A binder at this site on beta-lactamase hcpC from Moraxella ovis faces a mixed chemical problem. The largely helical surface sets aromatic rings among asparagines, with acidic and basic side chains close by. Covering a greasy patch is usually favorable, but each polar group buried along with it gives up water and needs a new partner.

Target sequence: MYYGGHGVRQDYAQATAWYRKAAEPGHADTQFNLGNMYNNGRGVRQDYAQAMAWYKKAYAQGHAKAAYNIGVFHYNGEGVRQNKSTAKEWFGKTCELGNQDGCDEYRKLNQQGY

Starting nanobody sequence: QVQLVESGGGSVQAGGSLRLSCVASGDISSIRYMGWFRQAPGKEREGVAALNTDNGKTYYADSVKGRFTVSLDNAKNTVYLQMNSLKPEDTALYYCAADRLLSNNVLDPDEYSYWGQGTQVTVSA

Predicted complex (target, then binder):
Amino acid sequence: MYYGGHGVRQDYAQATAWYRKAAEPGHADTQFNLGNMYNNGRGVRQDYAQAMAWYKKAYAQGHAKAAYNIGVFHYNGEGVRQNKSTAKEWFGKTCELGNQDGCDEYRKLNQQGY
Amino acid sequence: QVQLVESGGGSVQAGGSLRLSCVASGDISSIRYMGWFRQAPGKEREGVAALNTDNGKTYYADSVKGRFTVSLDNAKNTVYLQMNSLKPEDTALYYCAADRLLSNNVLDPDEYSYWGQGTQVTVSA
Repeated sequence: MYYGGHGVRQDYAQATAWYRKAAEPGHADTQFNLGNMYNNGRGVRQDYAQAMAWYKKAYAQGHAKAAYNIGVFHYNGEGVRQNKSTAKEWFGKTCELGNQDGCDEYRKLNQQGY
Repeated sequence: QVQLVESGGGSVQAGGSLRLSCVASGDISSIRYMGWFRQAPGKEREGVAALNTDNGKTYYADSVKGRFTVSLDNAKNTVYLQMNSLKPEDTALYYCAADRLLSNNVLDPDEYSYWGQGTQVTVSA
């Protein structure tokens, strides 16, 4: 999704408002994109807890990349206390949803004894 | 944190070639994407080429397909951009970028958390 090449900060704030409205009906891709915006602080103040909350809503609707990004937050301790066993569980959920990156990360952590 | 250092920029005539390098250091174990972006004077920063560091899948802007090749040397934590058949419109400040999360558009600069300082490429007619 692209909202023009000039006035980028104004465009992001407007796009975030639109996503916030659309995400209230529970659309997975919109929820995932809101997660990304909170993670990066684009159009909103950066906030890992809000990013995680929106990713979890997207995951609840089968969004594999959202599950992966939750796993990364646990792996790095971003917005939550670091926990690689929890990260492995989220990468497993990612794999079950058909995303190969999740399968690969699950396998790596499993081999490390997590 | 992740540090990215670009090199290899310079001046060439149209039709020439350059190879850019970007060395990654720091907490790079969770990096999933690395890519090249560029910004010409008065224009928005745009994606040029990127790759998934785990499976090697590559992504290219239409304007560079067939001319540019992105590649990764895992042993040196270095991503390269081989630029062939250069045109004056390729003149720009080229940035290396990296990120740890999956996104819907790997060539969107707004999806990247880590950035280098840039290296200038100038292509004369």

Nothing here is measured in a lab: the structures are computed, and every effect is judged from a model's assessment of the interface. Each variant is built on the working design, the best so far, and compared with it. Residues are numbered sequentially along each chain, without an antibody scheme. Replacements are always in the binder, whose CDR3 loop makes most of the starting contacts.

What does E111→R do in CDR3, where the glutamate only grazes the target's N36, N40 and R42? Predicted binding is much weaker, and the starting design stays. The model cannot place the variant with confidence, so there are no new contacts to read. Bringing a positive charge near the target's R42 is a plausible cause.

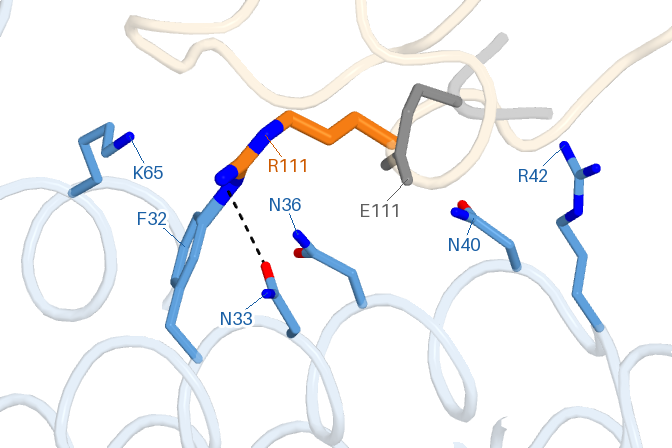
E111→R near the target's N36, N40 and R42, with the old side chain in gray, the new one in orange and target residues in blue. Each close-up shows one of several predicted models, with close polar atoms joined by dashes; the discussion ignores those that don't recur across predictions.

How does the CDR3 pair L101→V/D110→E fare? L101 rests against the target's N39, N69, V72 and F73, while D110 hydrogen-bonds to its Y12 and N40 and forms a salt bridge with R42. The result is a large predicted loss, with no reliable pose. Both replacements keep their chemical class but change their reach, which may matter at closely fitted positions, though either could be responsible.

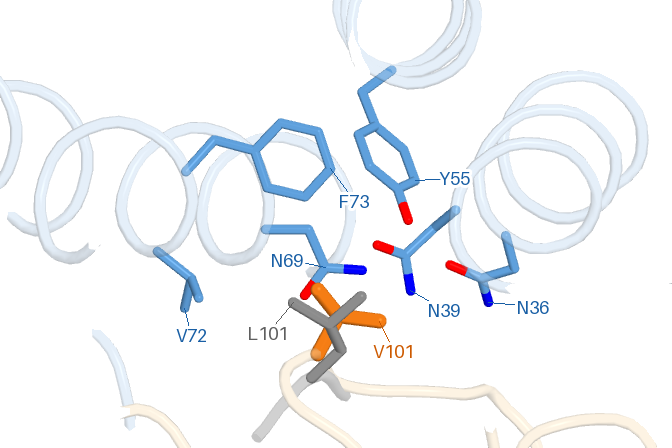
L101→V among the target's N39, N69, V72 and F73.

What follows from S29→D/D54→N? S29 in CDR1 brushes the target's Y75. D54 in CDR2 pairs with the target's K108 but also lies near its acidic D101, D104 and E105. The modelled interaction gets stronger, and this becomes the working design. N54 hydrogen-bonds to E105 and K108, the binder's D29 finds no steady partner, and D110 stops packing against the target's Y12. Relief of charge repulsion at position 54 is the likeliest explanation, although neither replacement is tested alone.

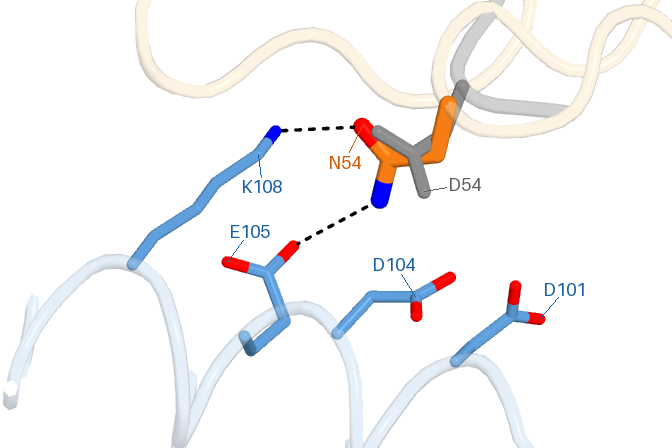
D54→N beside the target's D101, D104, E105 and K108.

Next, what happens with R100→H/S103→N in CDR3? R100 hydrogen-bonds to the target's N39, lies against V72 and makes a salt bridge with E78, and S103 has a backbone hydrogen bond with the target's K65. Predicted affinity falls sharply, and no trustworthy pose emerges. Histidine lacks arginine's reach and dependable charge, but the larger side chain at 103 could also contribute.

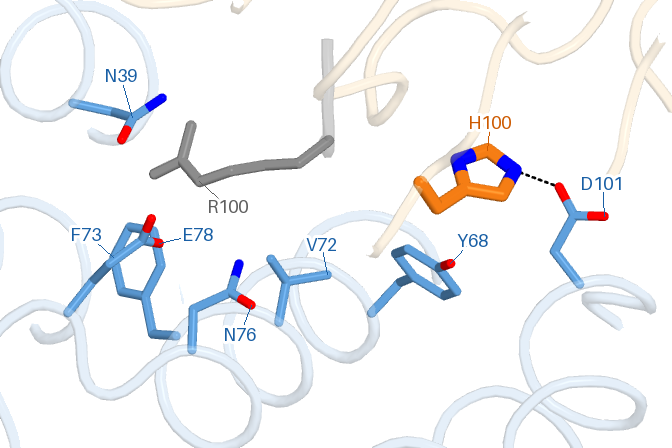
R100→H with the target's N39, V72 and E78.

Neither S30 in CDR1, which skims the target's N76, nor D99 in CDR3, which has no steady contact, is much engaged, so what does S30→N/D99→L do? It brings a predicted gain, and both replacements are carried forward. N30 packs against the target's Y75, and L102 adds a backbone hydrogen bond with the target's N36, while L99 still has no regular partner. The new CDR1 contact or a resettled CDR3 could account for the gain. R100 loses its hold on N39, V72 and E78, which suggests those contacts are dispensable.

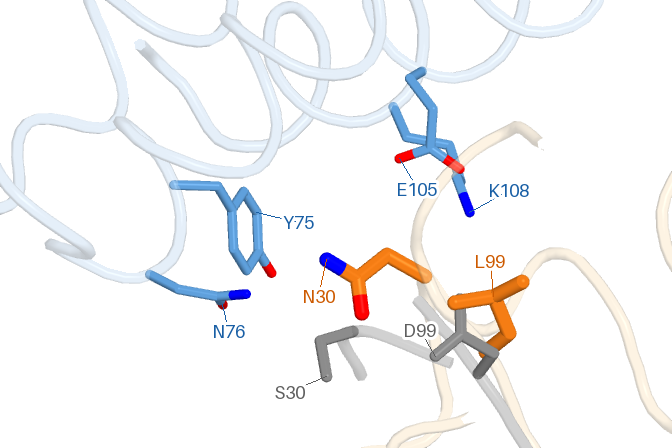
S30→N and D99→L, shown with the target's Y75 and N76.

What comes of D29→N/L102→V? The binder's D29 now has a backbone hydrogen bond with the target's K108. L102 lies against the target's K65 and Y68 and has backbone hydrogen bonds with N36 and N69. By the model, the variant is far less likely to bind, and its placement is uncertain. Valine is shorter and branches next to the backbone, so it may disturb both packing and loop shape, but the lost charge at 29 cannot be excluded.

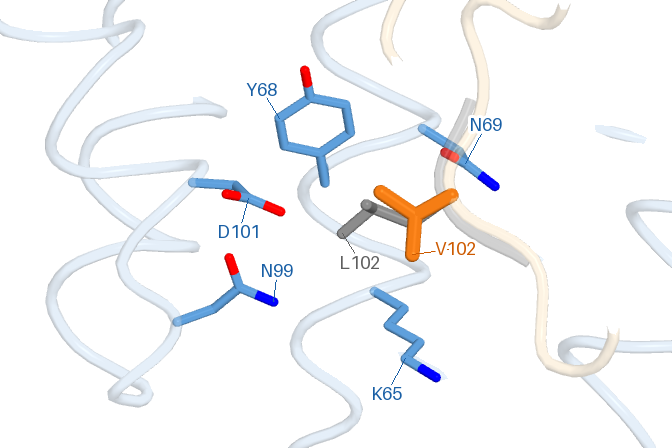
L102→V near the target's K65, Y68 and N69.

How does the interface respond to N104→Y/N105→V in CDR3? N104 hydrogen-bonds to the target's D29, N33 and K65 and rests on F32, whereas N105 has no lasting contact. Predicted binding is essentially unchanged, and the working design keeps both asparagines. Y104 hydrogen-bonds to the target's D29 and H63 and packs against those residues, F32 and K65, while V105 remains unengaged. The added ring packing may simply offset the hydrogen bonds given up.

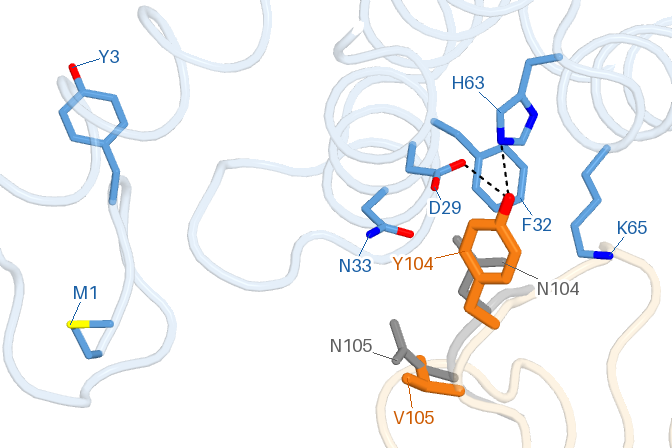
N104→Y and N105→V, with the target's D29, F32, N33, H63 and K65.

What about L101→S/N104→Q, which alters the leucine lying against the target's V72 and F73 and the asparagine bonded to its D29, N33 and K65? The modelled interaction gets much weaker, leaving no dependable pose. Since position 104 has accommodated tyrosine, suspicion falls mainly on the serine, which is too small and polar to cover that hydrophobic patch. Glutamine is not cleared, however.

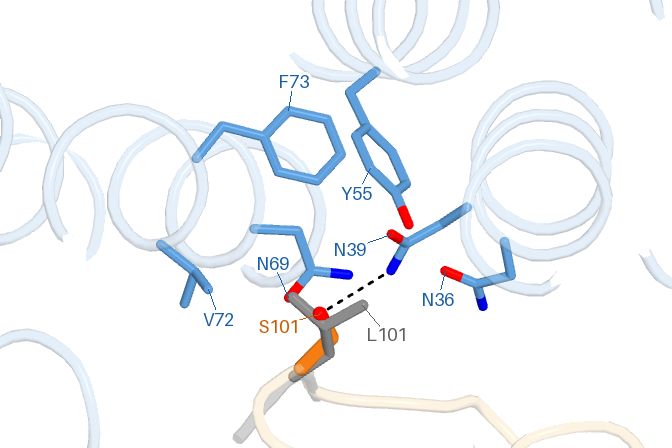
L101→S facing the target's N39, N69, V72 and F73.

Both D108 and D110 in CDR3 form salt bridges with the target's R42, so what is the effect of D108→S/D110→L? Predicted affinity drops steeply. S108 has no stable contact, and L110 keeps the packing against R42 and the backbone hydrogen bond with the target's N40. With those contacts preserved, the missing charge pairing is the probable cause, though the share of each aspartate is unknown.

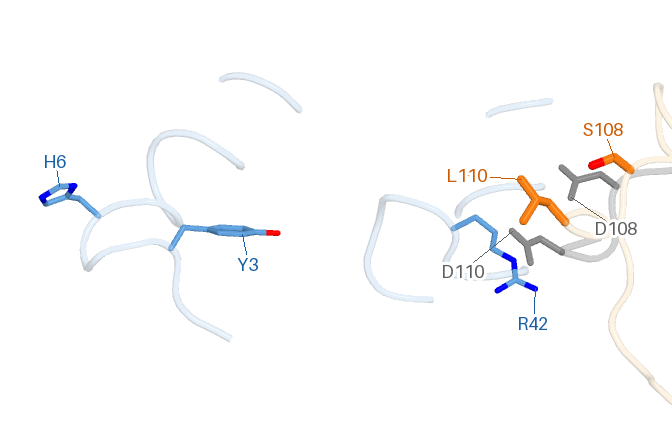
D110→L and D108→S around the target's R42.

What does L102→W alone do, at the leucine that sits against the target's K65 and Y68? It gives a large predicted loss. W102 keeps that packing and the backbone hydrogen bonds, and also reaches the target's F32 and D101. Elsewhere, the binder's R32 gains packing on Y68 and moves clear of the like-charged K108, but loses its salt bridge with the target's E105. The binder's N52 also loses its hydrogen bond to D101. The bulky ring seems to win contacts by unsettling its neighbors' polar pairings.

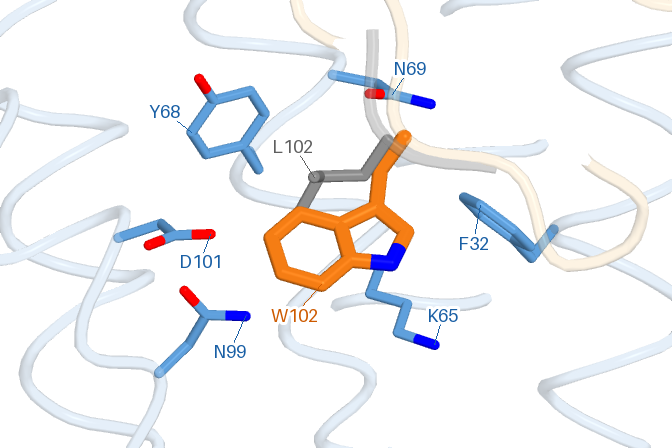
L102→W among the target's F32, K65, Y68 and D101.

Where does R100→K/E111→R lead? At this stage R100 only lightly touches the target's Y68, V72 and N76, while E111 hydrogen-bonds to its N36 and N40. Predicted binding is far weaker. The nanobody adopts a different pose, with a backbone hydrogen bond between K100 and N76 and no steady partner for R111. This echoes the result for E111→R alone and suggests that arginine suits the position poorly, although the lysine may add to the loss.

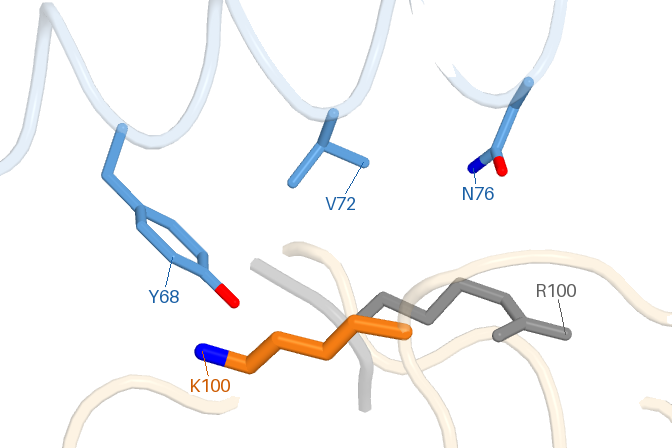
R100→K beside the target's Y68, V72 and N76.

What is the effect of S103→I, where the serine now makes only glancing contact with the target's F32, N36 and K65? Predicted affinity rises, and I103 joins the working design. A backbone hydrogen bond with K65 returns and R100 again packs against the target's V72, while L102 gives up its bond with N36. The isoleucine side chain shows no clear packing of its own, so it may act by steadying the loop's shape.

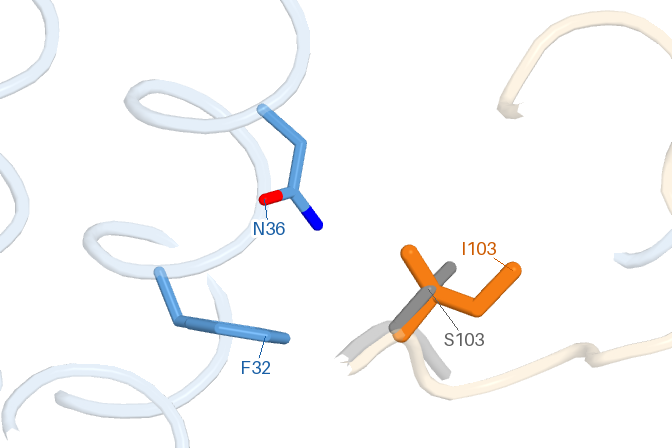
S103→I near the target's F32 and N36.

In CDR1, N30 lies against the target's Y75 and now hydrogen-bonds to N76, so how does N30→Y fare? The model makes this variant much less likely to bind. Y30 packs against Y75 and hydrogen-bonds to it, but the bond to N76 is gone. The compact amide may fit here better than a ring, though these contacts do not fully explain so large a change.

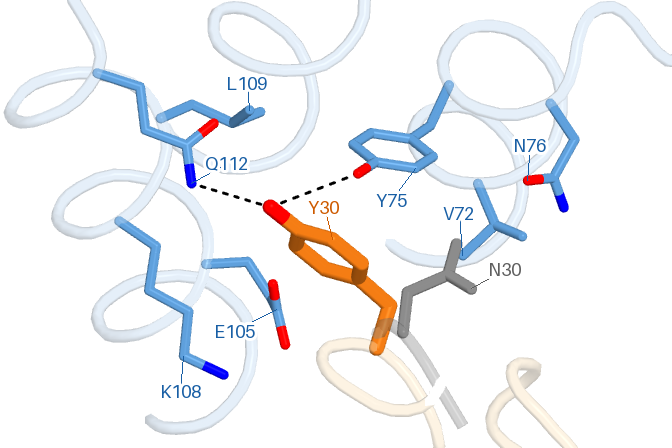
N30→Y with the target's Y75 and N76.

What happens with L102→I/D110→E? L102 packs against the target's K65 and Y68, and D110 engages its Y12, N40 and R42. The modelled interaction weakens greatly. The pose shifts, and although I102 keeps the leucine's contacts and adds the target's D101, E110 retains only packing against R42. The binder's L101 also slips off the target's F73. The longer acid may be unable to reproduce aspartate's bonding geometry, or isoleucine's branching may displace the loop.

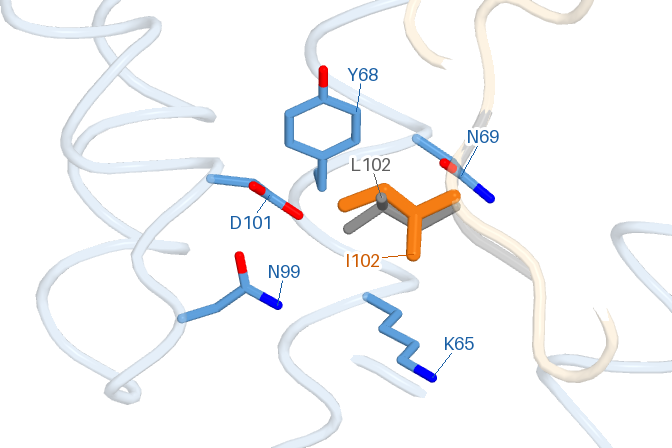
L102→I against the target's K65, Y68, N69 and D101.

How does R100→Y/L102→A turn out, changing the arginine on the target's V72 and the leucine on its K65 and Y68? There is a heavy predicted loss, and the model settles on no convincing pose. Alanine removes most of the leucine's packing surface, a cause consistent with the other replacements at 102, but the tyrosine's part cannot be separated.

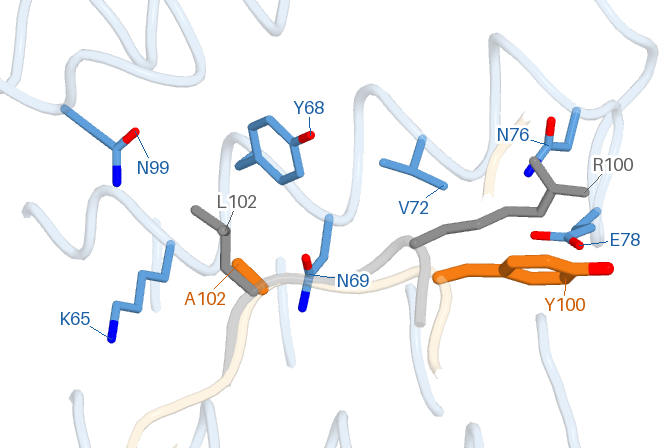
L102→A and R100→Y, with the target's K65, Y68 and V72.

And what of N52→Y/E111→N? N52 in CDR2 hydrogen-bonds to the target's D101, and E111 to its N40. Predicted affinity falls a long way, so the working design stands. Y52 still bonds to D101 and now packs against it, N111 has a backbone hydrogen bond with N40, and the binder's N54 loses its packing on the target's D104. Crowding in CDR2 or removal of the acid at 111 could be responsible, but the contacts leave this unresolved.

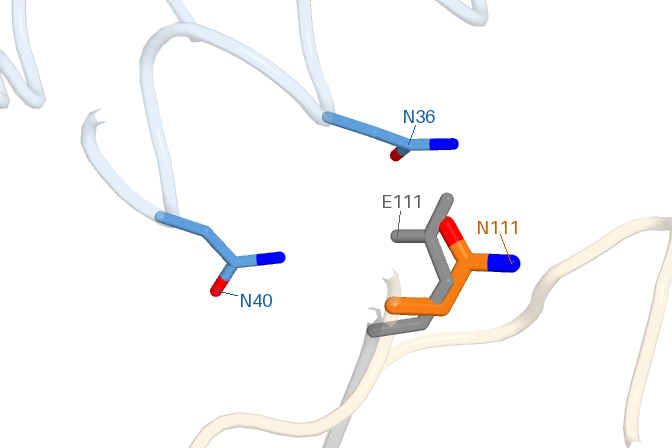
E111→N beside the target's N36 and N40.

The best design overall carries S29→D/S30→N/D54→N/D99→L/S103→I. Its predicted binding is much stronger than that of the starting nanobody, and the model is confident in its interface.

Final sequence: QVQLVESGGGSVQAGGSLRLSCVASGDIDNIRYMGWFRQAPGKEREGVAALNTNNGKTYYADSVKGRFTVSLDNAKNTVYLQMNSLKPEDTALYYCAALRLLINNVLDPDEYSYWGQGTQVTVSA

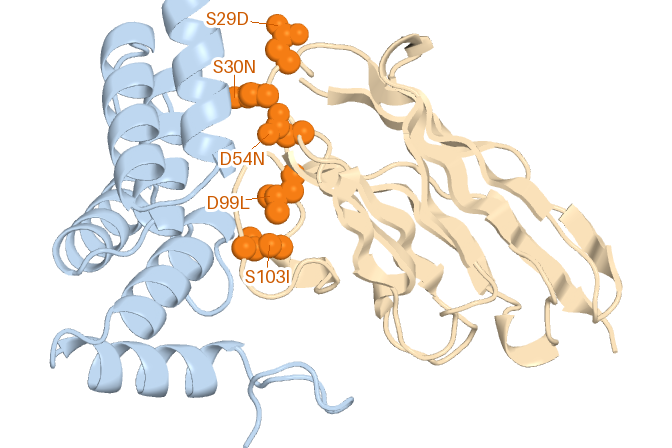
The final complex, with the target in pale blue, the binder in pale orange and side chains that differ from the start as orange spheres.

The predictions favor a CDR3 with leucines at 101 and 102, the first against the target's V72 and F73 and the second against its K65 and Y68. Every variant that changes either is predicted to bind much more weakly, although only tryptophan at 102 is tested alone. Isoleucine is preferred to serine at 103, and position 104 appears to accept asparagine or tyrosine beside the target's F32. Toward the target's Y12, N40 and R42, the model favors keeping the binder's acidic D108, D110 and E111, with the short aspartate at 110.

Outside CDR3, the favored design places small neutral amides at 52 and 54 against the target's acidic D101 and D104, while the binder's R32 pairs with D101 and E105. Asparagine at 30 meets the target's Y75 and N76. The choices to avoid, by these predictions, are arginine at 111, bulky rings at 30 or 102, stripping away the acids that face R42, and probably an acid at 54. Even a chemically similar replacement, or one that adds contacts, can accompany a predicted loss when the surrounding hydrogen bonds and salt bridges are disturbed.